Sequence substitutions in a minibinder against a WXG100 family protein

The target is a WXG100 family type VII secretion target from a Lachnospiraceae bacterium.

Target sequence: MALEVKYEEIRANVIAKLEELSDEMITNLGTLDGIVGEIPGCAEGDVITAYINEYETIVADVYSKVNSGISQYCGQLESVCAEFEKVDTEMQSQIGGN

Starting binder sequence: MLEELMDKIEEVQGKAFKVVDEMEEAAEEARELFEDVDDDDDDDETLEGALEIDLDILRAMVGAMLRWIVLFRKMKSYAEKEES

Predicted starting complex, target first:
Amino acid sequence: MALEVKYEEIRANVIAKLEELSDEMITNLGTLDGIVGEIPGCAEGDVITAYINEYETIVADVYSKVNSGISQYCGQLESVCAEFEKVDTEMQSQIGGN
Amino acid sequence: MLEELMDKIEEVQGKAFKVVDEMEEAAEEARELFEDVDDDDDDDETLEGALEIDLDILRAMVGAMLRWIVLFRKMKSYAEKEES
């Protein structure tokens, strides 16, 4: 029972929380991209254009890490939860099974 | 104008770092919930692999975000020269 509660806490409080935070990061990244995209309207020049392009490259890199990295981590956490759930189920079966 | 955009960028970068702080807290909660089993668990490389991956993901995100800080300082310096 205690192990079963720990699995549900991880699924509900960690995995769901990380998905919420991923959405917040994606929103922040979109806002950054929008603000940086406004810079050409306020400033012109090859140097600032190069900085803008590099900044947007970094935004895309973080976006990719959030979308694939957090999903991968949540998948790994679920796999670990399933492994502990399997052990708990086997222990209950041994106790309750004839 | 440009100064305002730099101020907005700095504000949103701060929000992004706060999000990573909260992600680190969530990952730490996962570790804490596994501690009673993890230290004595014969669950091998699967558990160690999962815990190692979460560190790599967070480190990679922080590394990318630190590049923002360096680049932002260059952009801010350039913007100050343009306005002077």

All structures and all effects of sequence changes described here are computational predictions, not measurements.

Swapped into the starting binder, D54V/R67K boosts predicted binding. Binder Asp54 packs on target Tyr73, whereas valine reaches both Tyr73 and Ile70, plausibly suiting this nonpolar patch better than a charge does. Binder Lys67, like the arginine, only grazes the target, and the backbone of binder Ala27 gains a hydrogen bond to target Tyr73. This candidate becomes the parent sequence.

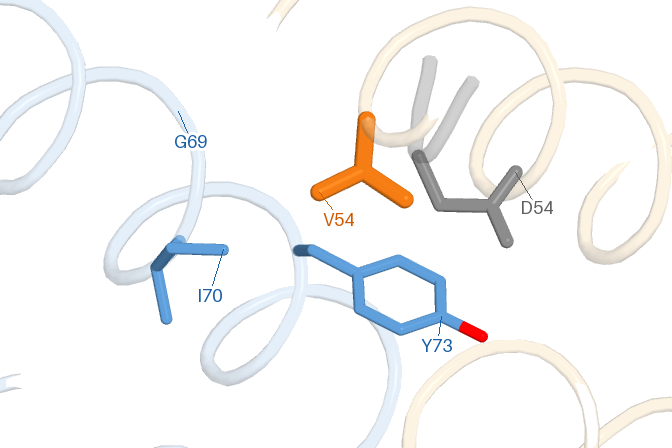
D54V near target Gly69, Ile70 and Tyr73, with the old side chain gray, the new one orange and target residues blue. Each close-up shows one of several predicted models, with close polar atoms joined by dashes; the text follows the consensus of the predictions, so the two can differ.

For the W68K/K74Q candidate, predicted binding strength shrinks. Binder Trp68 spans target Leu29, Leu32, Tyr55, Ile58 and Val59; lysine keeps only Ile58 and forms a salt bridge with target Glu54. Binder Gln74 gives up the lysine's contact with target Tyr51, and the pose shifts. The new charge pair apparently cannot replace the lost packing.

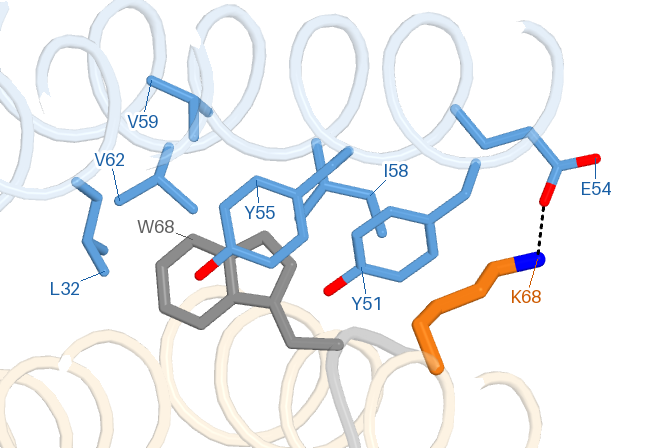
W68K with target Leu32, Glu54, Tyr55, Ile58 and Val59.

As for A64E/F72M, the binder is predicted to bind better. Binder Met72 brushes target Tyr55, where phenylalanine had no stable contact. Binder Glu64 packs on target Asp61 more closely than alanine did, but brings two negative charges together, so the contacts do not readily explain the gain. Both substitutions enter the parent sequence.

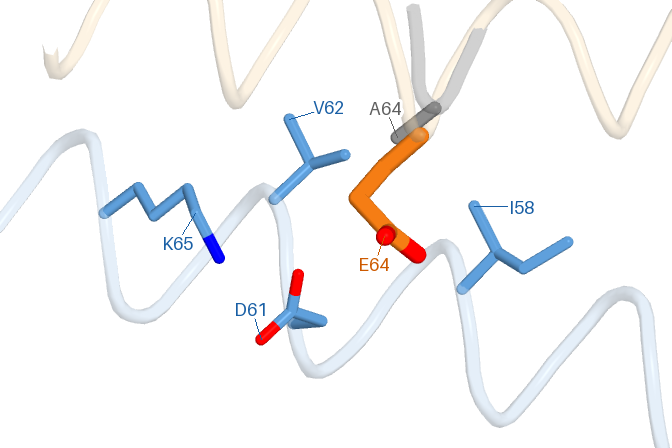
A64E with target Ile58, Asp61, Val62 and Lys65.

The binder is next altered by W68Q/M75K, and its modelled grip loosens greatly. Binder Gln68 packs only on target Glu54, abandoning the hydrophobic cluster that tryptophan covered. Binder Lys75 retains target Tyr51 but trades Ile52 for Val47. Both substitutions put polar groups against a largely nonpolar surface, a probable cause of the decline.

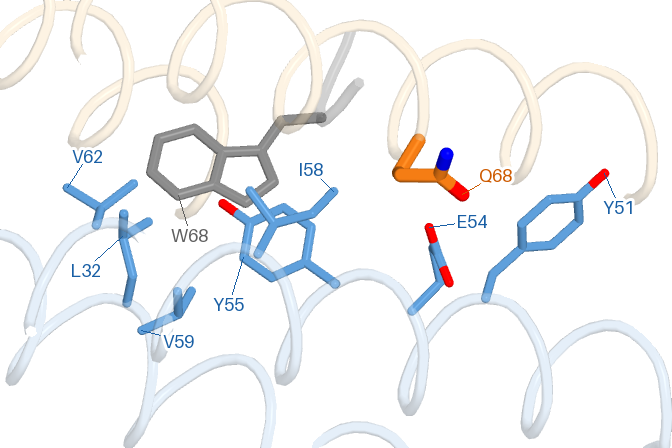
W68Q with target Leu32, Glu54, Tyr55, Ile58 and Val59.

With V12K/M61K in place, the binder is expected to bind more loosely. Binder Lys12 preserves the valine's contacts with target Asn28, Thr31 and Leu32 and adds a backbone hydrogen bond to Asn28. Binder Lys61 leaves the methionine's site on target Lys65 and Val66 for Val62 and a salt bridge with Asp61. The pose shifts, and the added polar contacts seemingly fail to compensate.

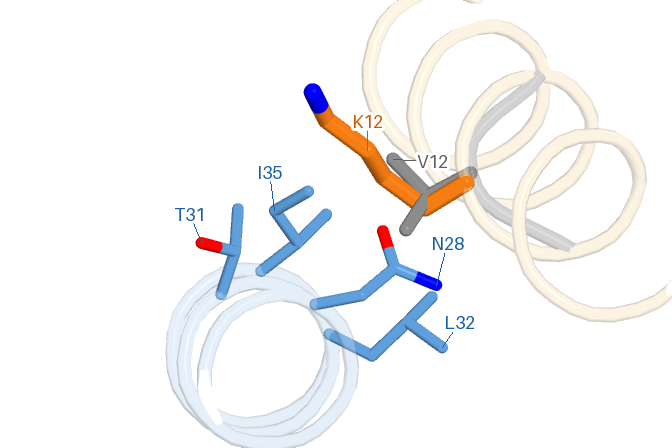
V12K with target Asn28, Thr31, Leu32 and Ile35.

Candidate D41S/D44H shows a gain in predicted affinity. Neither binder position, in the loop and early in the second helix, contacts the target stably before or after. Removing two negative charges may ease repulsion from this acidic target, but the contacts do not establish that. Elsewhere, binder Leu47 gains packing on target Val80 while binder Phe34 loses target Phe84. The pair is carried into the parent sequence.

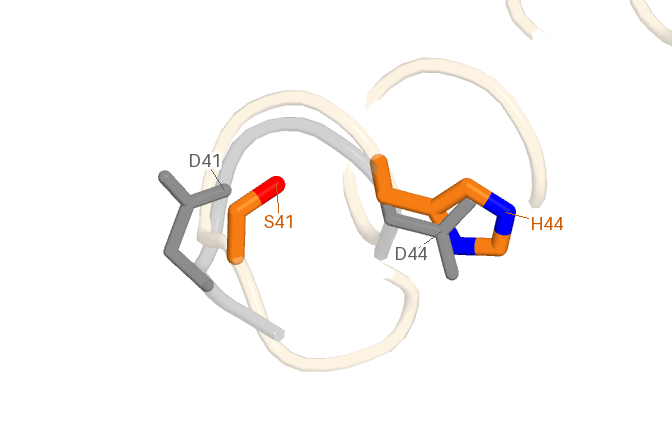
D41S and D44H, with no target residue close enough to be drawn.

Introduced into the parent sequence, L33N/L55G impairs predicted binding. Binder Leu33 rests on target Glu9 and Ile10, whereas asparagine merely skims target Lys6. Binder position 55 has no lasting target contact in either form, although glycine may destabilize the second helix. Either lost packing or added flexibility could be responsible.

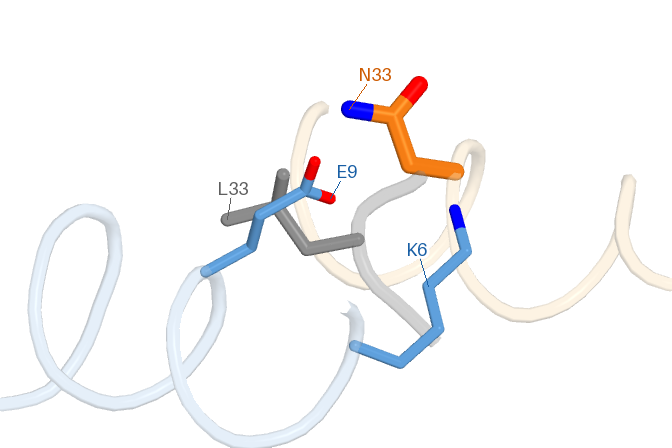
L33N with target Lys6 and Glu9, the old binder laid onto the new pose.

For V12I/M61N, computed binding strength falls sharply. Binder Ile12 touches the same three target residues as valine. Binder Asn61 hydrogen-bonds to target Asp61 and packs on Val62, but loses the methionine's contacts with Lys65 and Val66. Binder Gln13 also loses its hydrogen bond to target Tyr55. Position 61 is the likelier cause, since both polar replacements vacate the same site, though neither is tested alone.

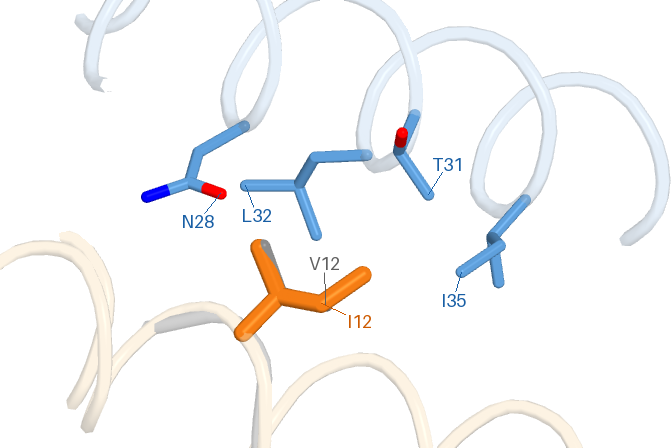
V12I with target Asn28, Thr31, Leu32 and Ile35.

With K8R/E29I, the binder is predicted to bind about as well as before. Binder Arg8 keeps the lysine's packing on target Ile35 and adds a salt bridge with Glu38, while binder Ile29 sits on target Val14 as glutamate did. The salt bridge may be too exposed to contribute much. The parent sequence is retained.

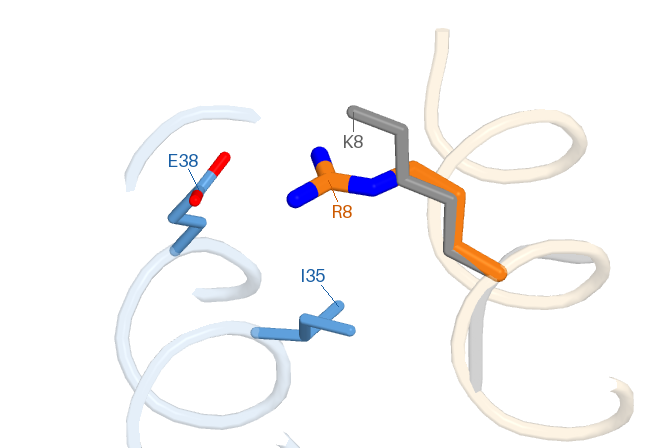
K8R with target Ile35 and Glu38.

The next substitutions are V37I/I57L, which leave the modelled grip essentially as it was. In the binder's loop, Ile37 packs on target Val5 and Phe84, which valine only grazed. Binder Leu57 lies on target Lys65 and Gly69, just as isoleucine did. These conservative exchanges appear tolerated and are not carried forward.

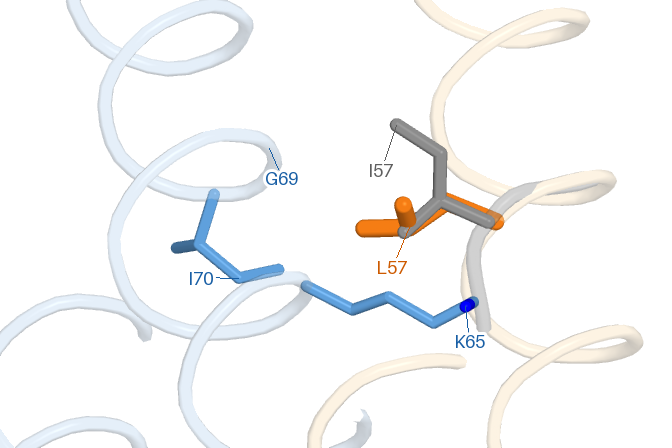
I57L with target Lys65, Gly69 and Ile70.

Once A16D/M23P is introduced, the binder is expected to bind far more loosely. The variant has no reliable pose, so its contacts cannot be assigned. In the parent sequence, binder Ala16 faces target Met25, and binder Met23 packs on target Leu18, Leu21, Ser22 and Ile70. Aspartate would put a charge against a nonpolar side chain, and proline would probably distort the first helix.

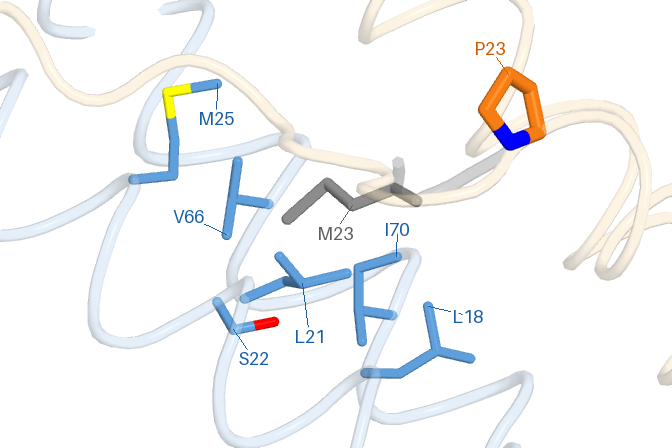
M23P laid onto the earlier design's pose, with target Leu18, Leu21, Ser22 and Ile70.

Candidate L5M/L71R shows a large loss in predicted affinity. Binder Met5 keeps the leucine's contacts with target Ile35, Glu38 and Ile39 and adds Cys42. Binder Arg71 retains target Tyr51 and forms a salt bridge with Glu54, but loses the leucine's packing on Tyr55, as does binder Ile9. Poorer coverage of this tyrosine is a plausible explanation.

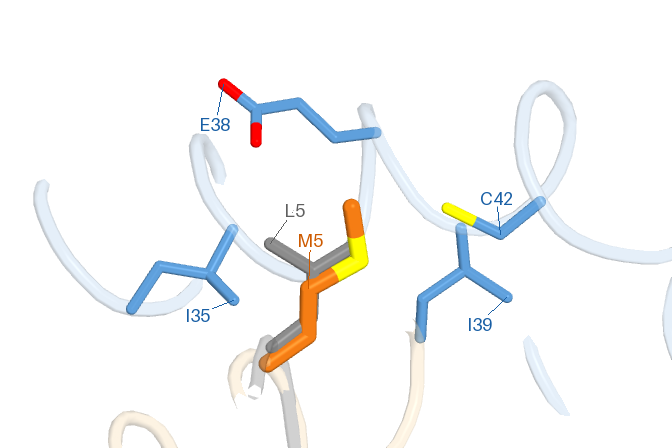
L5M with target Ile35, Glu38, Ile39 and Cys42.

Placed in the parent sequence, Q13R/W68F severely impairs predicted binding. Binder Arg13 loses the glutamine's hydrogen bond to target Tyr55 and finds no stable partner. Binder Phe68 still touches target Leu32, Tyr55 and Ile58 but falls short of Leu29 and Val59. A smaller aromatic ring may underfill the site, although its effect cannot be separated from that of the lost hydrogen bond.

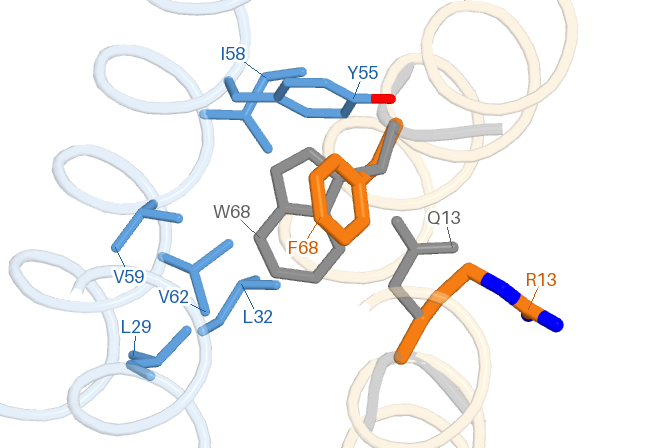
W68F and Q13R with target Leu29, Leu32, Tyr55, Ile58 and Val59.

For E29I/K74I, modelled binding strength drops steeply. Binder Ile29 keeps target Val14 and adds Asn13, while binder Ile74 loses the lysine's packing on target Tyr51. Binder Ala27 also separates from target Tyr73. Because E29I was tolerated alongside K8R, K74I is the likelier cause, perhaps because the shorter, branched side chain lacks the reach of lysine.

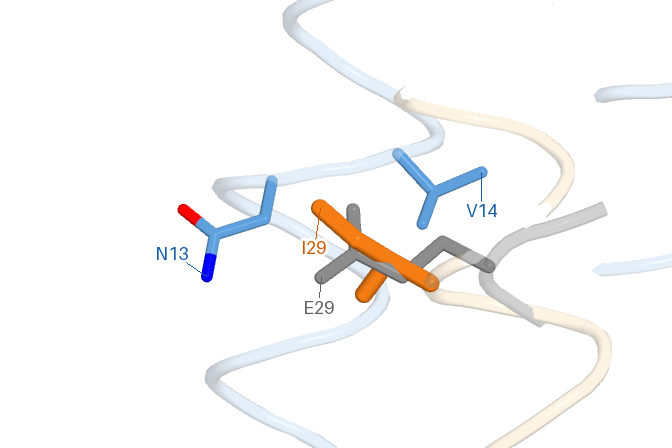
E29I with target Asn13 and Val14.

As for A60T/E64L, predicted binding stays about the same. Binder Thr60 packs on target Lys65, as alanine did. Binder Leu64 removes the like-charge pairing with target Asp61 and packs on Asp61, Val62 and Lys65. This apparently better match brings no clear benefit, suggesting that position 64 is permissive, and the parent sequence stands.

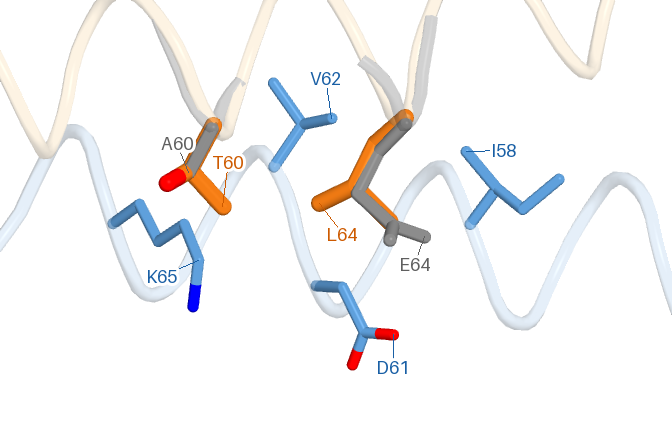
E64L and A60T with target Ile58, Asp61, Val62 and Lys65.

The binder is then altered by A26G/M75L, with little change in its computed grip. Binder Gly26 has only slight contact with target Val14 and Leu18, where alanine packed on Leu18. Binder Leu75 keeps target Tyr51 but not Ile48 or Tyr55. New packing of binder Gln13 on target Leu32 and Tyr55 may offset these losses. Binder Lys74 also leaves target Tyr51, so that contact alone seems insufficient to explain the K74I result. Neither substitution is kept.

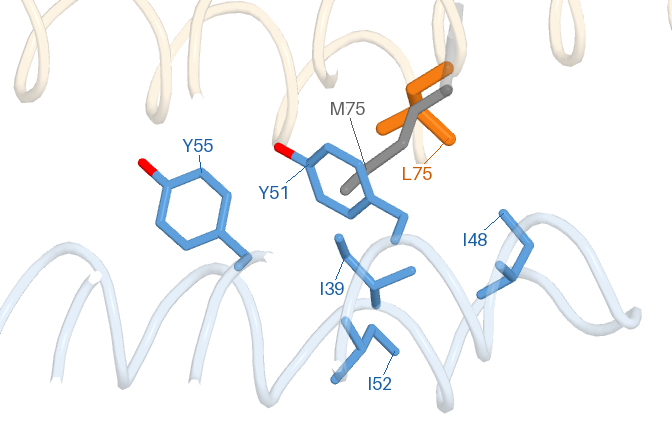
M75L with target Ile48, Tyr51, Ile52 and Tyr55.

With M61N/W68Q, the binder is predicted to bind much more loosely. Binder Asn61 again leaves target Lys65 and Val66, packing on Ile58 and Val62 and hydrogen-bonding to Asp61. Binder Gln68 contacts only target Glu54 and Tyr55. Two large hydrophobic side chains are replaced by smaller amides, which probably leaves both sites poorly filled.

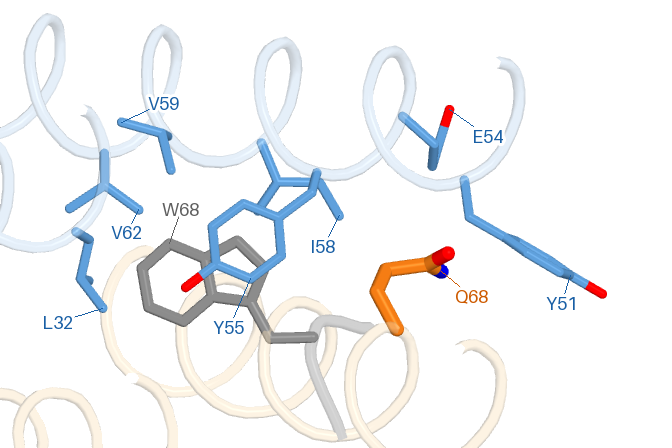
W68Q with target Leu32, Glu54, Tyr55, Ile58 and Val59.

The best design overall carries D41S/D44H/D54V/A64E/R67K/F72M. Its interface is modelled with confidence, and its predicted binding is far better than that of the starting binder.

Final binder sequence: MLEELMDKIEEVQGKAFKVVDEMEEAAEEARELFEDVDDDSDDHETLEGALEIVLDILRAMVGEMLKWIVLMRKMKSYAEKEES

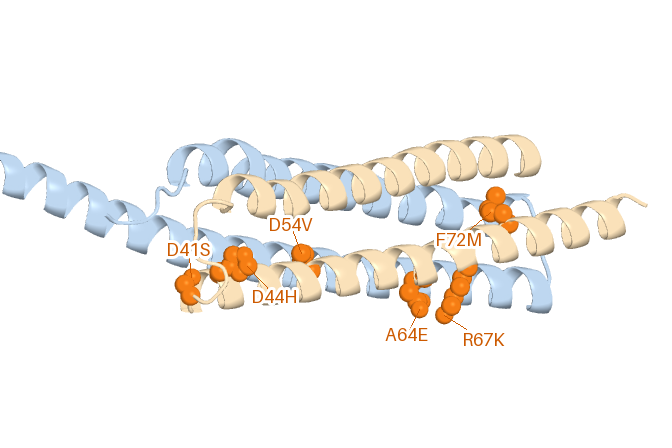
The final complex, with the target pale blue, the binder pale orange and side chains that differ from the start as orange spheres.

The predictions favor two intact binder helices presenting mostly hydrophobic side chains, although paired substitutions leave individual contributions uncertain. On the second helix, they favor the large ring of Trp68 over target Leu29, Leu32, Tyr55, Ile58 and Val59, nonpolar Met61 on target Lys65 and Val66, and Leu71 against target Tyr51 and Tyr55. They also favor a small hydrophobic residue at binder position 54 beside target Tyr73, lysine at 74, and methionine or leucine at 75. On the first helix, the preferred arrangement has Gln13 hydrogen-bonded to target Tyr55, nonpolar Ala16, Met23 and Leu33 facing the target, and the Ala27 backbone bonded to target Tyr73, a bond lost in most weaker candidates.

Less negative charge around the binder's loop may help, and binder positions 8, 29, 37, 57, 60 and 64 appear to tolerate some variation. The predictions disfavor proline within the first helix, smaller side chains at position 68 and, most consistently, trading hydrophobic packing for salt bridges or hydrogen bonds with target Glu54 or Asp61.